# A helical minibinder against a Bacillus DJ-1/PfpI family protein

Target, a DJ-1/PfpI family protein from Bacillus: MKFQVVLFDRFDLMDALAPYDVFHVASALSPEEVIVELVTVEGKRLVKSGVNGVRIEATGILDPTAEGVILIPGSAGDSYDDGPNSVVNRLKKASETELKTVLHQAAHNPNITLNTVCVGANLLGMIGLLNGRYASTHFMWMGALPKMGATPVHARIVDDGYLVSNSS

Starting binder: GKKKMKNFREPYVLAMEYFSDAMEGLREARDDDDDDDAVEKVVEAREKMEKALVEAIRRLRESQ

Predicted structure:
């Protein structure tokens, strides 16, 4: 099985690297073969985070056929506007990549769990993967979920169909 | 398919609850320099998250 942590330009460091670290420890403790990887839709590259421009190396390409988990972090940026460095604009840029196509394929794979952290749920909303879903996101962004066809749930974790959404 | 993923999802969702506990512990530690209870909370939550993930992996394998 595979844990794929998705990176995209201006991603939130904690949303991605915190679960990546624990996935890696769990892989090392498991007698089963488990692959944990930082991935992009473009493949191997340095990815500039939204946090002080810290660069993280992705070592693989996002695979929508691999059994396991695909974890989608939020973006990091300015929370109170829609300028070029805003959370909203950086999510929009991510939604305009091959993430849309590949995540739609993954959502139709019964062997894959999509897991969003923070505003990663809003990214799924932008690409049309929240229609008819119960979901949670970061508290500042809950109000956007109904406009994306989702029913917001005020819980830390929401498990619905192909999606597990974390508010944090 | 669905039964296999349901068996995985239960302990996986539990792991994500522990992830949320760890993040709460980090916020508490930032707000109080002398809060050893917050540090213990982070360590305990992380260990529980690791164990829940190992269980989720185990259940997925057994369902195959």
């Amino acid at each position: 099985m595979k844990f794929q942590v998705v990176l995209f330009d201006r991603f939130d460091l904690m949303d991605a690297l915190a679960p990546y670290d624990v996935f890696h420890v769990a892989s090392a403790l498991s007698p089963e073969e488990v692959i944990v990887e930082l991935v992009t839709v473009e493949g191997k590259r340095l990815v500039k985070s939204g946090v002080n421009g810290v660069r993280i190396e992705a070592t693989g390409i996002l695979d929508p056929t691999a059994e396991g988990v695909i974890l989608i972090p939020g973006s990091a940026g300015d929370s109170y506007d829609d300028g070029p460095n805003s959370v909203v604009n950086r999510l929009k840029k991510a939604s305009e990549t091959e993430l849309k196509t590949v995540l739609h394929q993954a959502a139709h794979n019964p062997n894959i769990t999509l897991n969003t952290v923070c505003v990663g749920a809003n990214l799924l909303g932008m690409i049309g993967l929240l229609n008819g879903r119960y979901a949670s996101t970061h508290f500042m962004w809950m109000g956007a979920l109904p406009k994306m066809g989702a029913t917001p749930v005020h819980a830390r974790i929401v498990d619905d169909g192909y999606l597990v959404s974390n508010s944090s | 398919g669905k039964k296999k993923m349901k068996n995985f999802r239960e302990p996986y969702v539990l792991a994500m609850e522990y992830f949320s506990d760890a993040m709460e512990g980090l916020r508490e530690a930032r707000d109080d320099d002398d809060d050893d209870d917050a540090v213990e909370k982070v360590v305990e939550a992380r260990e529980k998250m690791e164990k829940a993930l190992v269980e989720a992996i185990r259940r997925l394998r057994e369902s195959q």

All structures and binding outcomes here are computed predictions, not laboratory measurements.

## The rim of the interface

We evaluate p.Met5Leu + p.Glu17Phe + p.Arg46Leu + p.Arg61Lys. This mutant is predicted to bind more weakly than the baseline, our starting binder. Phe17 and Leu46 cannot form their predecessors' salt bridges to target Arg156 and Asp21, and binder Glu24 also loses its bridge to Arg156. Leu5 slips off target Asn111, while Lys61 still pairs with target Glu32. Lost charge pairing is a plausible cause, and the baseline stays.

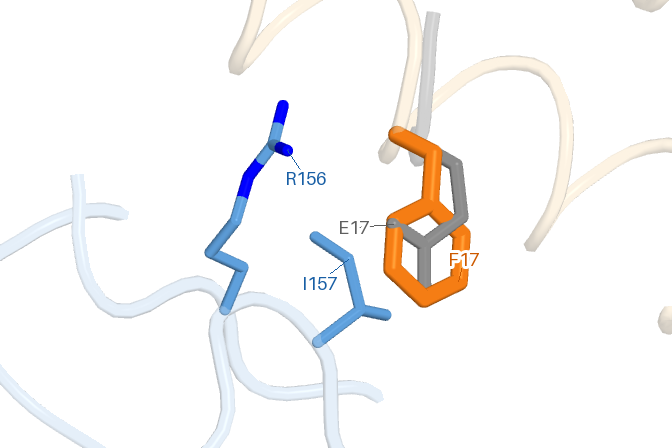
The p.Glu17Phe change beside target Arg156 and Ile157, with the old side chain gray, the new one orange and target residues blue. Throughout, dashed lines are the polar contacts of just the one model drawn; a bond that most other predictions lack is treated as absent in the text.

Let's talk about p.Gly1Ser + p.Arg61Gly. The pair is predicted to help binding. Ser1, at the binder's N-terminus, makes a backbone hydrogen bond to target Asn111, which glycine only grazed. Gly61 gives up the salt bridge to target Glu32, so that bridge seems dispensable. Binder Phe8 also shifts from target Met1 to Phe3. We cannot divide the credit, and both changes enter the baseline.

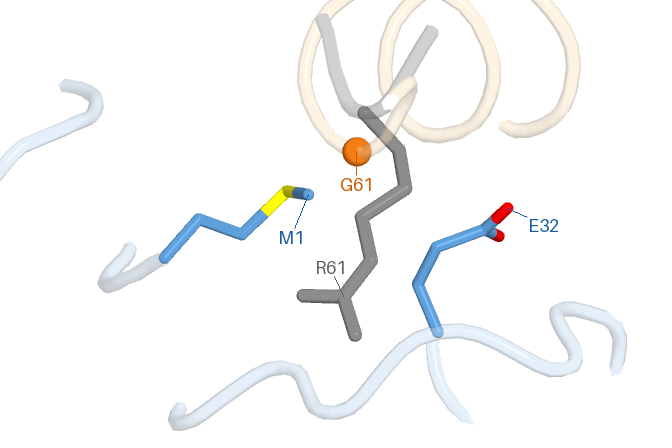
The p.Arg61Gly change with target Met1 and Glu32.

## Along the two helices

Relative to the baseline, p.Lys2Arg + p.Met16Phe + p.Glu24Pro + p.Arg58Ala greatly weakens the predicted association. Phe16 reaches beyond target Ile157 to Leu71 and Asn115, but binder positions 24 and 17 both lose their salt bridges to target Arg156. Proline lacks the amide hydrogen a helix needs, so Pro24 may also distort the first helix. Positions 2 and 58 hardly meet the target. Nothing is kept.

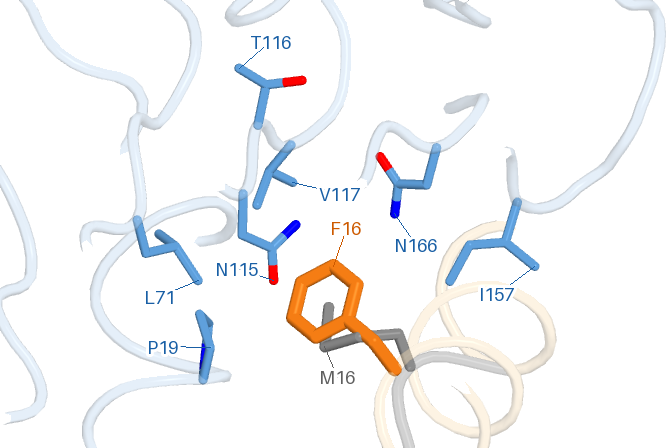
The p.Met16Phe change among target residues including Leu71, Asn115 and Ile157.

The combination p.Arg46Lys + p.Ile57Lys appears highly detrimental to predicted binding. No reliable bound arrangement emerges, so we reason from the old contacts. In the second helix, Arg46 pairs with target Asp21, as lysine could in principle. Ile57 sits in a largely nonpolar patch that includes target Met1, Phe3, Ala26 and Val34. Burying a charge there is the likelier problem, and the baseline stands.

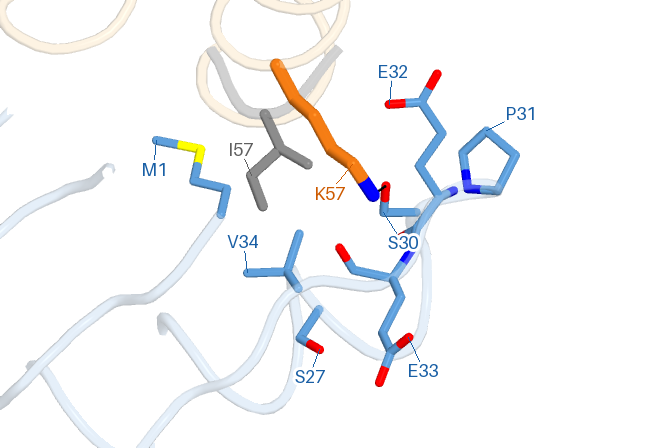
The p.Ile57Lys change near target Met1, Ser30, Glu32 and Val34.

In comparison to the baseline, the binder carrying p.Lys3Arg + p.Arg9His + p.Glu17Arg + p.Ser20Ala shows a predicted loss of affinity. His9 replaces a salt bridge to target Asp159 with a hydrogen bond. Arg17 no longer pairs with target Arg156, Ala20 loses serine's hydrogen bonds to target Asn166 and Ser168, and position 3 stays off the interface. With several polar contacts altered together, no single culprit stands out. We discard the set.

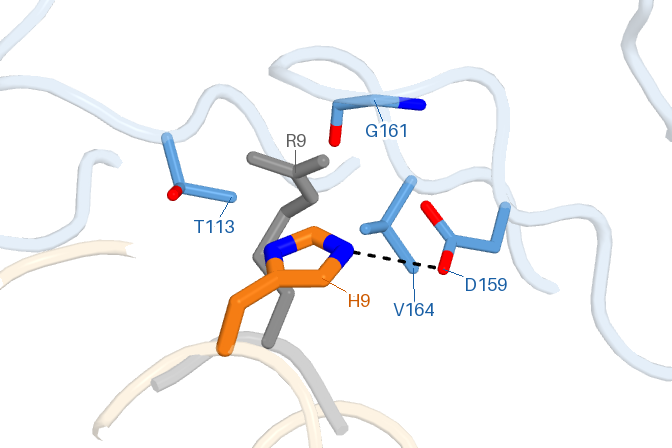
The p.Arg9His change with target Thr113, Asp159, Gly161 and Val164.

There is reason to expect that p.Ser20Ala + p.Leu53Val makes binding stronger. Ala20 again sheds the serine's hydrogen bonds but still rests against target Arg156, and alanine generally stabilizes a helix. The shorter Val53 keeps target Phe23 and Ala26 while exchanging Val22 for Phe3. Binder Phe19 and Met23 pick up target Val117 and Ser168, suggesting that the smaller side chains let the helices settle better. Both changes join the baseline.

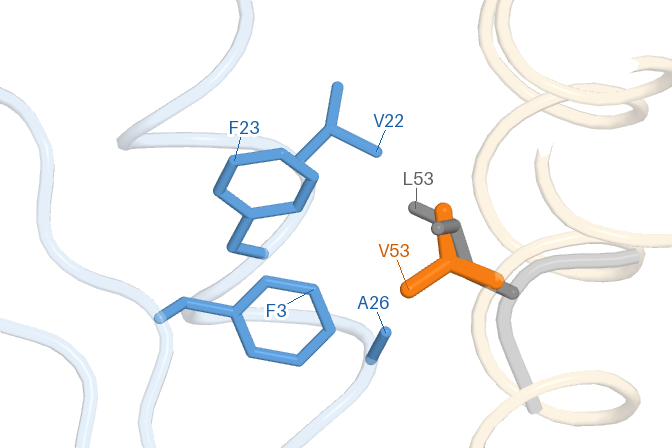
The p.Leu53Val change with target Phe3, Val22, Phe23 and Ala26.

Next we evaluate p.Arg9Leu + p.Glu17Met. This mutant is predicted to bind far more weakly than the baseline, and it cannot be placed on the target with confidence. In the baseline, Arg9 bonds to target Asp159 and the Gly161 backbone, while Glu17 pairs with target Arg156. Nonpolar replacements could leave these polar groups covered but without partners. Neither is kept.

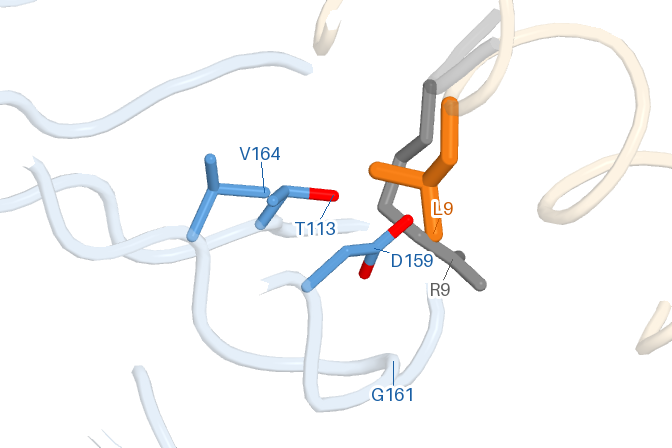
The p.Arg9Leu change near target Thr113, Asp159, Gly161 and Val164.

## The nonpolar center

Consider p.Phe8Leu + p.Val53Tyr. It is predicted to hurt binding severely, and it yields no trustworthy complex. Baseline Phe8 lies against target Met1, Phe3 and Val69, and Val53 meets Phe3 from the other helix. Leucine may underfill the first site, while tyrosine may crowd a space that accommodates valine or leucine. The baseline is unchanged.

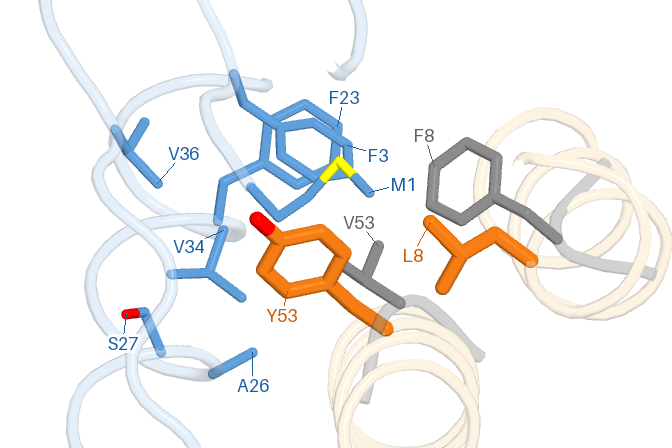
The p.Val53Tyr and p.Phe8Leu changes near target Met1, Phe3, Phe23 and Ala26.

Relative to the baseline, p.Met16Ser + p.Phe19Tyr + p.Ile57Arg + p.Gln64Lys sharply weakens the predicted association. The binder's placement is too uncertain to give new contacts. Serine would remove most of the side chain that meets target Ile157, and Tyr19 would bring a hydroxyl toward target Ala18, Pro19 and Val117. Gln64 is peripheral. Arg57 repeats the positive charge of Lys57, strengthening the suspicion that this site needs a nonpolar residue. We drop all four.

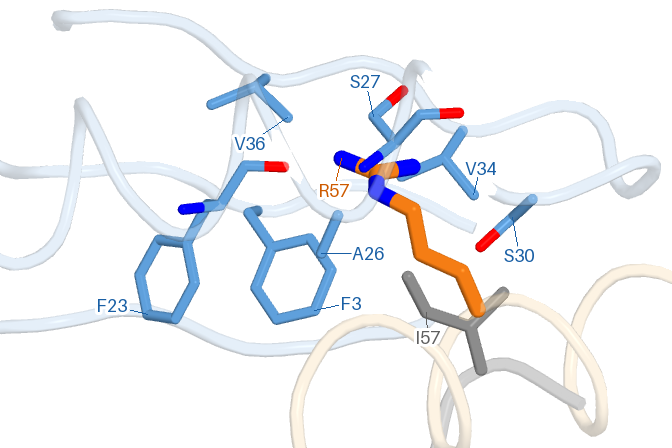
The p.Ile57Arg change, laid onto the earlier design's pose, near target Phe3, Ala26, Ser30 and Val34.

The set p.Tyr12Phe + p.Val13Ser + p.Glu24Arg + p.Ile57Met appears detrimental to predicted binding. Phe12 stays against target Phe23 and Val69 but lacks the hydroxyl for a hydrogen bond to Asn115. Ser13 trades nonpolar contacts for a hydrogen bond to target Asp159. Arg24 puts a positive charge beside target Arg156, turning attraction into likely repulsion. Met57 preserves most of isoleucine's contacts, so the other changes are stronger suspects. None is carried forward.

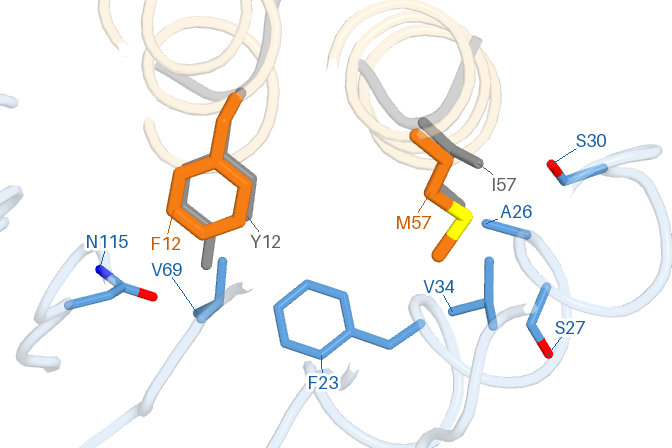
The p.Ile57Met and p.Tyr12Phe changes with target residues including Phe23, Ala26, Val34, Val69 and Asn115.

## Around the central patch

In comparison to the baseline, the binder carrying p.Asn7Ala + p.Gly61Asn shows essentially no change in predicted affinity. Position 7 has no lasting contact with the target as either residue. Asn61 leans on target Glu32, which glycine only brushes, but this edge contact seems to add little. We keep the baseline.

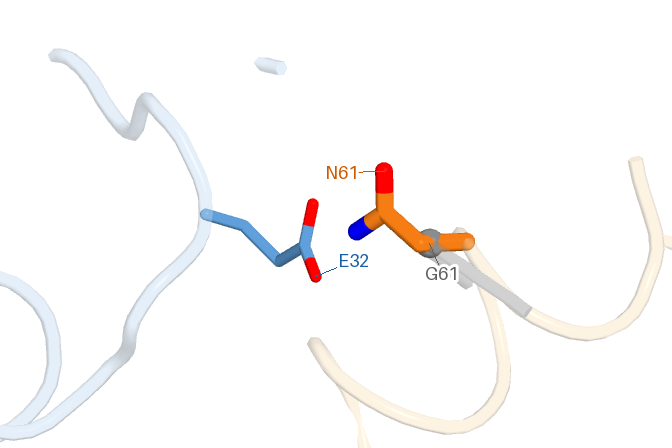
The p.Gly61Asn change beside target Glu32.

There is reason to expect that p.Phe8His + p.Asp21Tyr + p.Met23Phe + p.Glu24Asp makes binding much weaker. No dependable complex is obtained. His8 would bring polarity to the patch around target Phe3, and Phe23 in the binder would put a rigid ring where methionine meets target Met14. Tyr21 removes one acidic partner of target Arg156, and Asp24 shortens another. Any of these could contribute, and all are dropped.

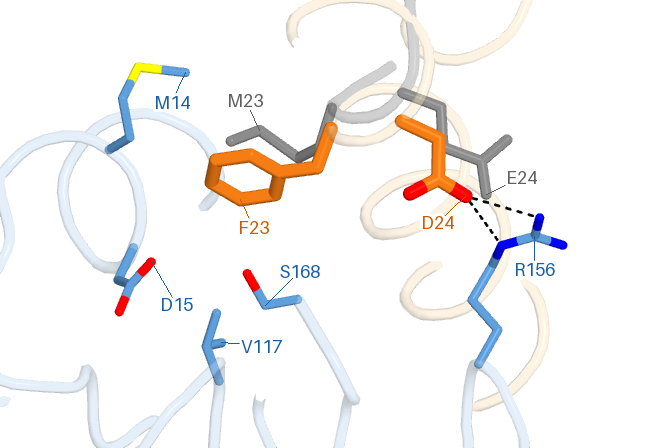
The p.Met23Phe and p.Glu24Asp changes near target Met14, Arg156 and Ser168.

We now evaluate p.Phe19Leu + p.Glu50Lys. This mutant is predicted to bind more weakly than the baseline. Leu19 retains target Ala18 and Pro19 but loses Val117 and Ser168, suggesting that the ring's reach matters. Lys50 moves off target Val22 toward Ala26 and Leu29, and binder Val54 loses its own contact with Leu29. Either shift could be costly, and the baseline stays.

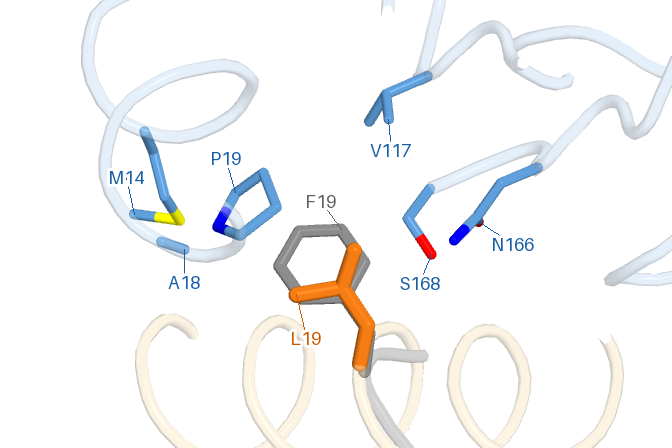
The p.Phe19Leu change with target residues including Ala18, Pro19, Val117 and Ser168.

## The N-terminus and the polar flanks

Let's talk about p.Lys2Gln + p.Lys4Ala + p.Arg9His + p.Glu50Ile. Together they are predicted to help binding. Gln2 gains contact with target Pro110 and a backbone hydrogen bond to Asn111. Ala4 surrenders a salt bridge to target Glu67, but binder Ser1 and Met5 now engage that residue. His9 hydrogen-bonds to target Asp159 and the Gly161 backbone, so arginine's salt bridge seems unnecessary. Ile50 meets target Val22 and Val25 as glutamate did, with chemistry better suited to valines. No change is isolated, and all four enter the baseline.

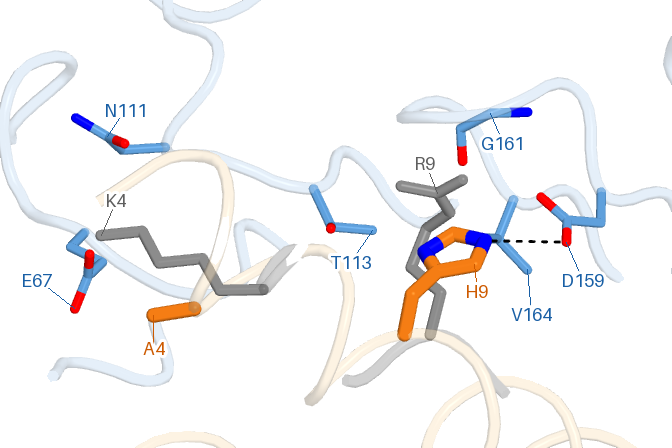
The p.Arg9His and p.Lys4Ala changes with target residues including Glu67, Asp159 and Gly161.

Relative to the baseline, p.Ser1Gly + p.Glu17Arg weakens the predicted association. Gly1 keeps the backbone hydrogen bond to target Glu67, though glycine may loosen the terminus. Arg17 still lies against target Ile157 but forfeits the salt bridge to Arg156, the evident contact loss. Neither change is kept.

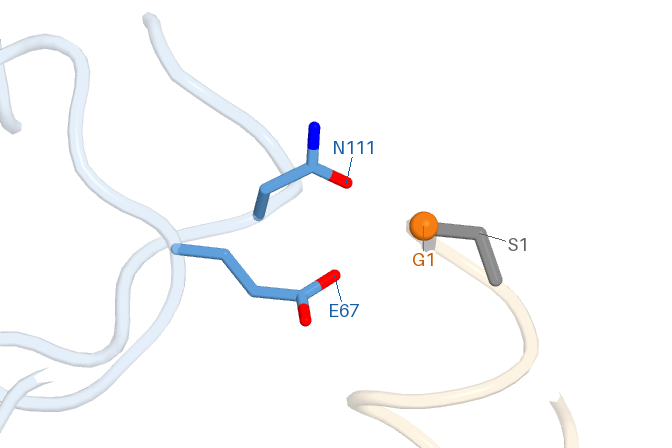
The p.Ser1Gly change with target Glu67 and Asn111.

The pair p.Glu17Arg + p.Asp37Ala appears inconsequential for predicted binding. Arg17 again loses the bridge to target Arg156, and position 37 is away from the interface. That bridge therefore seems dispensable here, perhaps because binder Asp21 and Glu24 remain. Suspicion for the previous mutant shifts toward Gly1, although its contacts offer no explanation and Ala37 could be compensating here. The baseline stands.

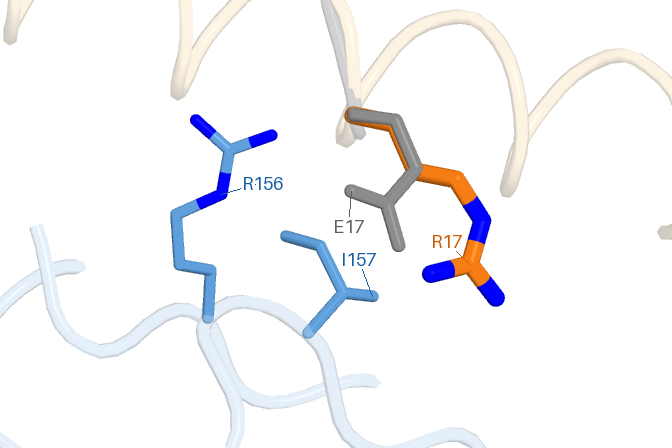
The p.Glu17Arg change beside target Arg156 and Ile157.

In comparison to the baseline, the binder carrying p.Arg46Tyr + p.Met49Ile + p.Val54Ala + p.Arg58Tyr shows a large predicted loss of affinity. Tyr46 reduces the salt bridge with target Asp21 to a hydrogen bond. Ile49 loses target Pro19, while Ala54 loses Leu29 and scarcely reaches Ala26. Tyr58 makes no stable contact. The second helix probably loosens at several points at once, and we discard the set.

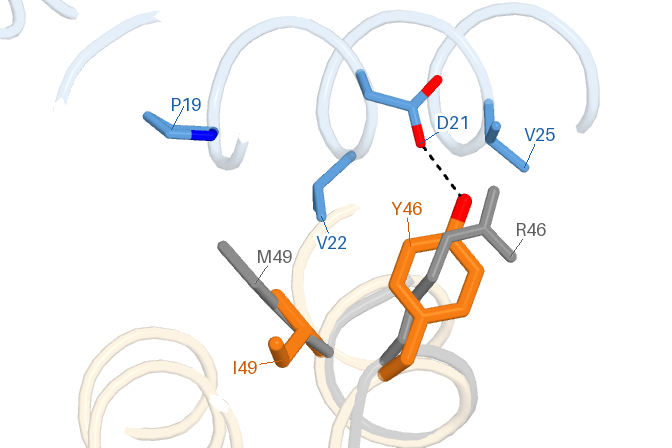
The p.Arg46Tyr and p.Met49Ile changes with target Pro19, Asp21, Val22 and Val25.

## What the target asks of a binder

The best design carries p.Gly1Ser + p.Lys2Gln + p.Lys4Ala + p.Arg9His + p.Ser20Ala + p.Glu50Ile + p.Leu53Val + p.Arg61Gly. It is predicted to bind far better than the start, with a confidently modelled interface.

Final binder: SQKAMKNFHEPYVLAMEYFADAMEGLREARDDDDDDDAVEKVVEAREKMIKAVVEAIRRLGESQ

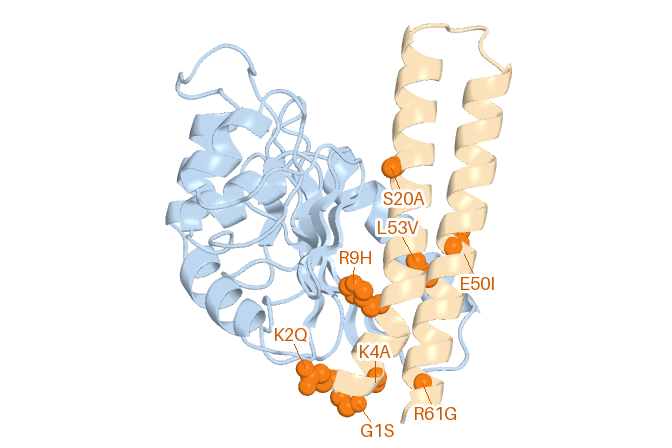
The final complex, with the target pale blue, the binder pale orange and side chains that differ from the start as orange spheres.

Because changes always come in groups, each position's preference is an inference. On the first helix, the predictions favor aromatic Phe8, Tyr12 and Phe19 against target Phe3, Phe23, Val69, Pro19 and Val117, with Tyr12 also hydrogen-bonding to Asn115 and flexible methionines at binder positions 16 and 23. On the second, they favor aliphatic Met49, Ile50, Val53, Val54 and Ile57 along the target surface from Pro19 to Val34.

Around this center, they favor a hydrogen-bonding side chain at binder position 9 for target Asp159 and Gly161, acids at binder positions 21 and 24 for target Arg156, and binder Arg46 for target Asp21. The binder's Ser1 and Gln2 add backbone bonds to target Glu67 and Asn111, and small Ala20 fits beside Arg156. Salt bridges from binder positions 4, 17 and 61 look optional.

The predictions argue against a positive charge at binder position 57 or 24, a proline within the first helix, a bulky ring at 53, leucine at 9, and smaller replacements for the rings at 8 and 19.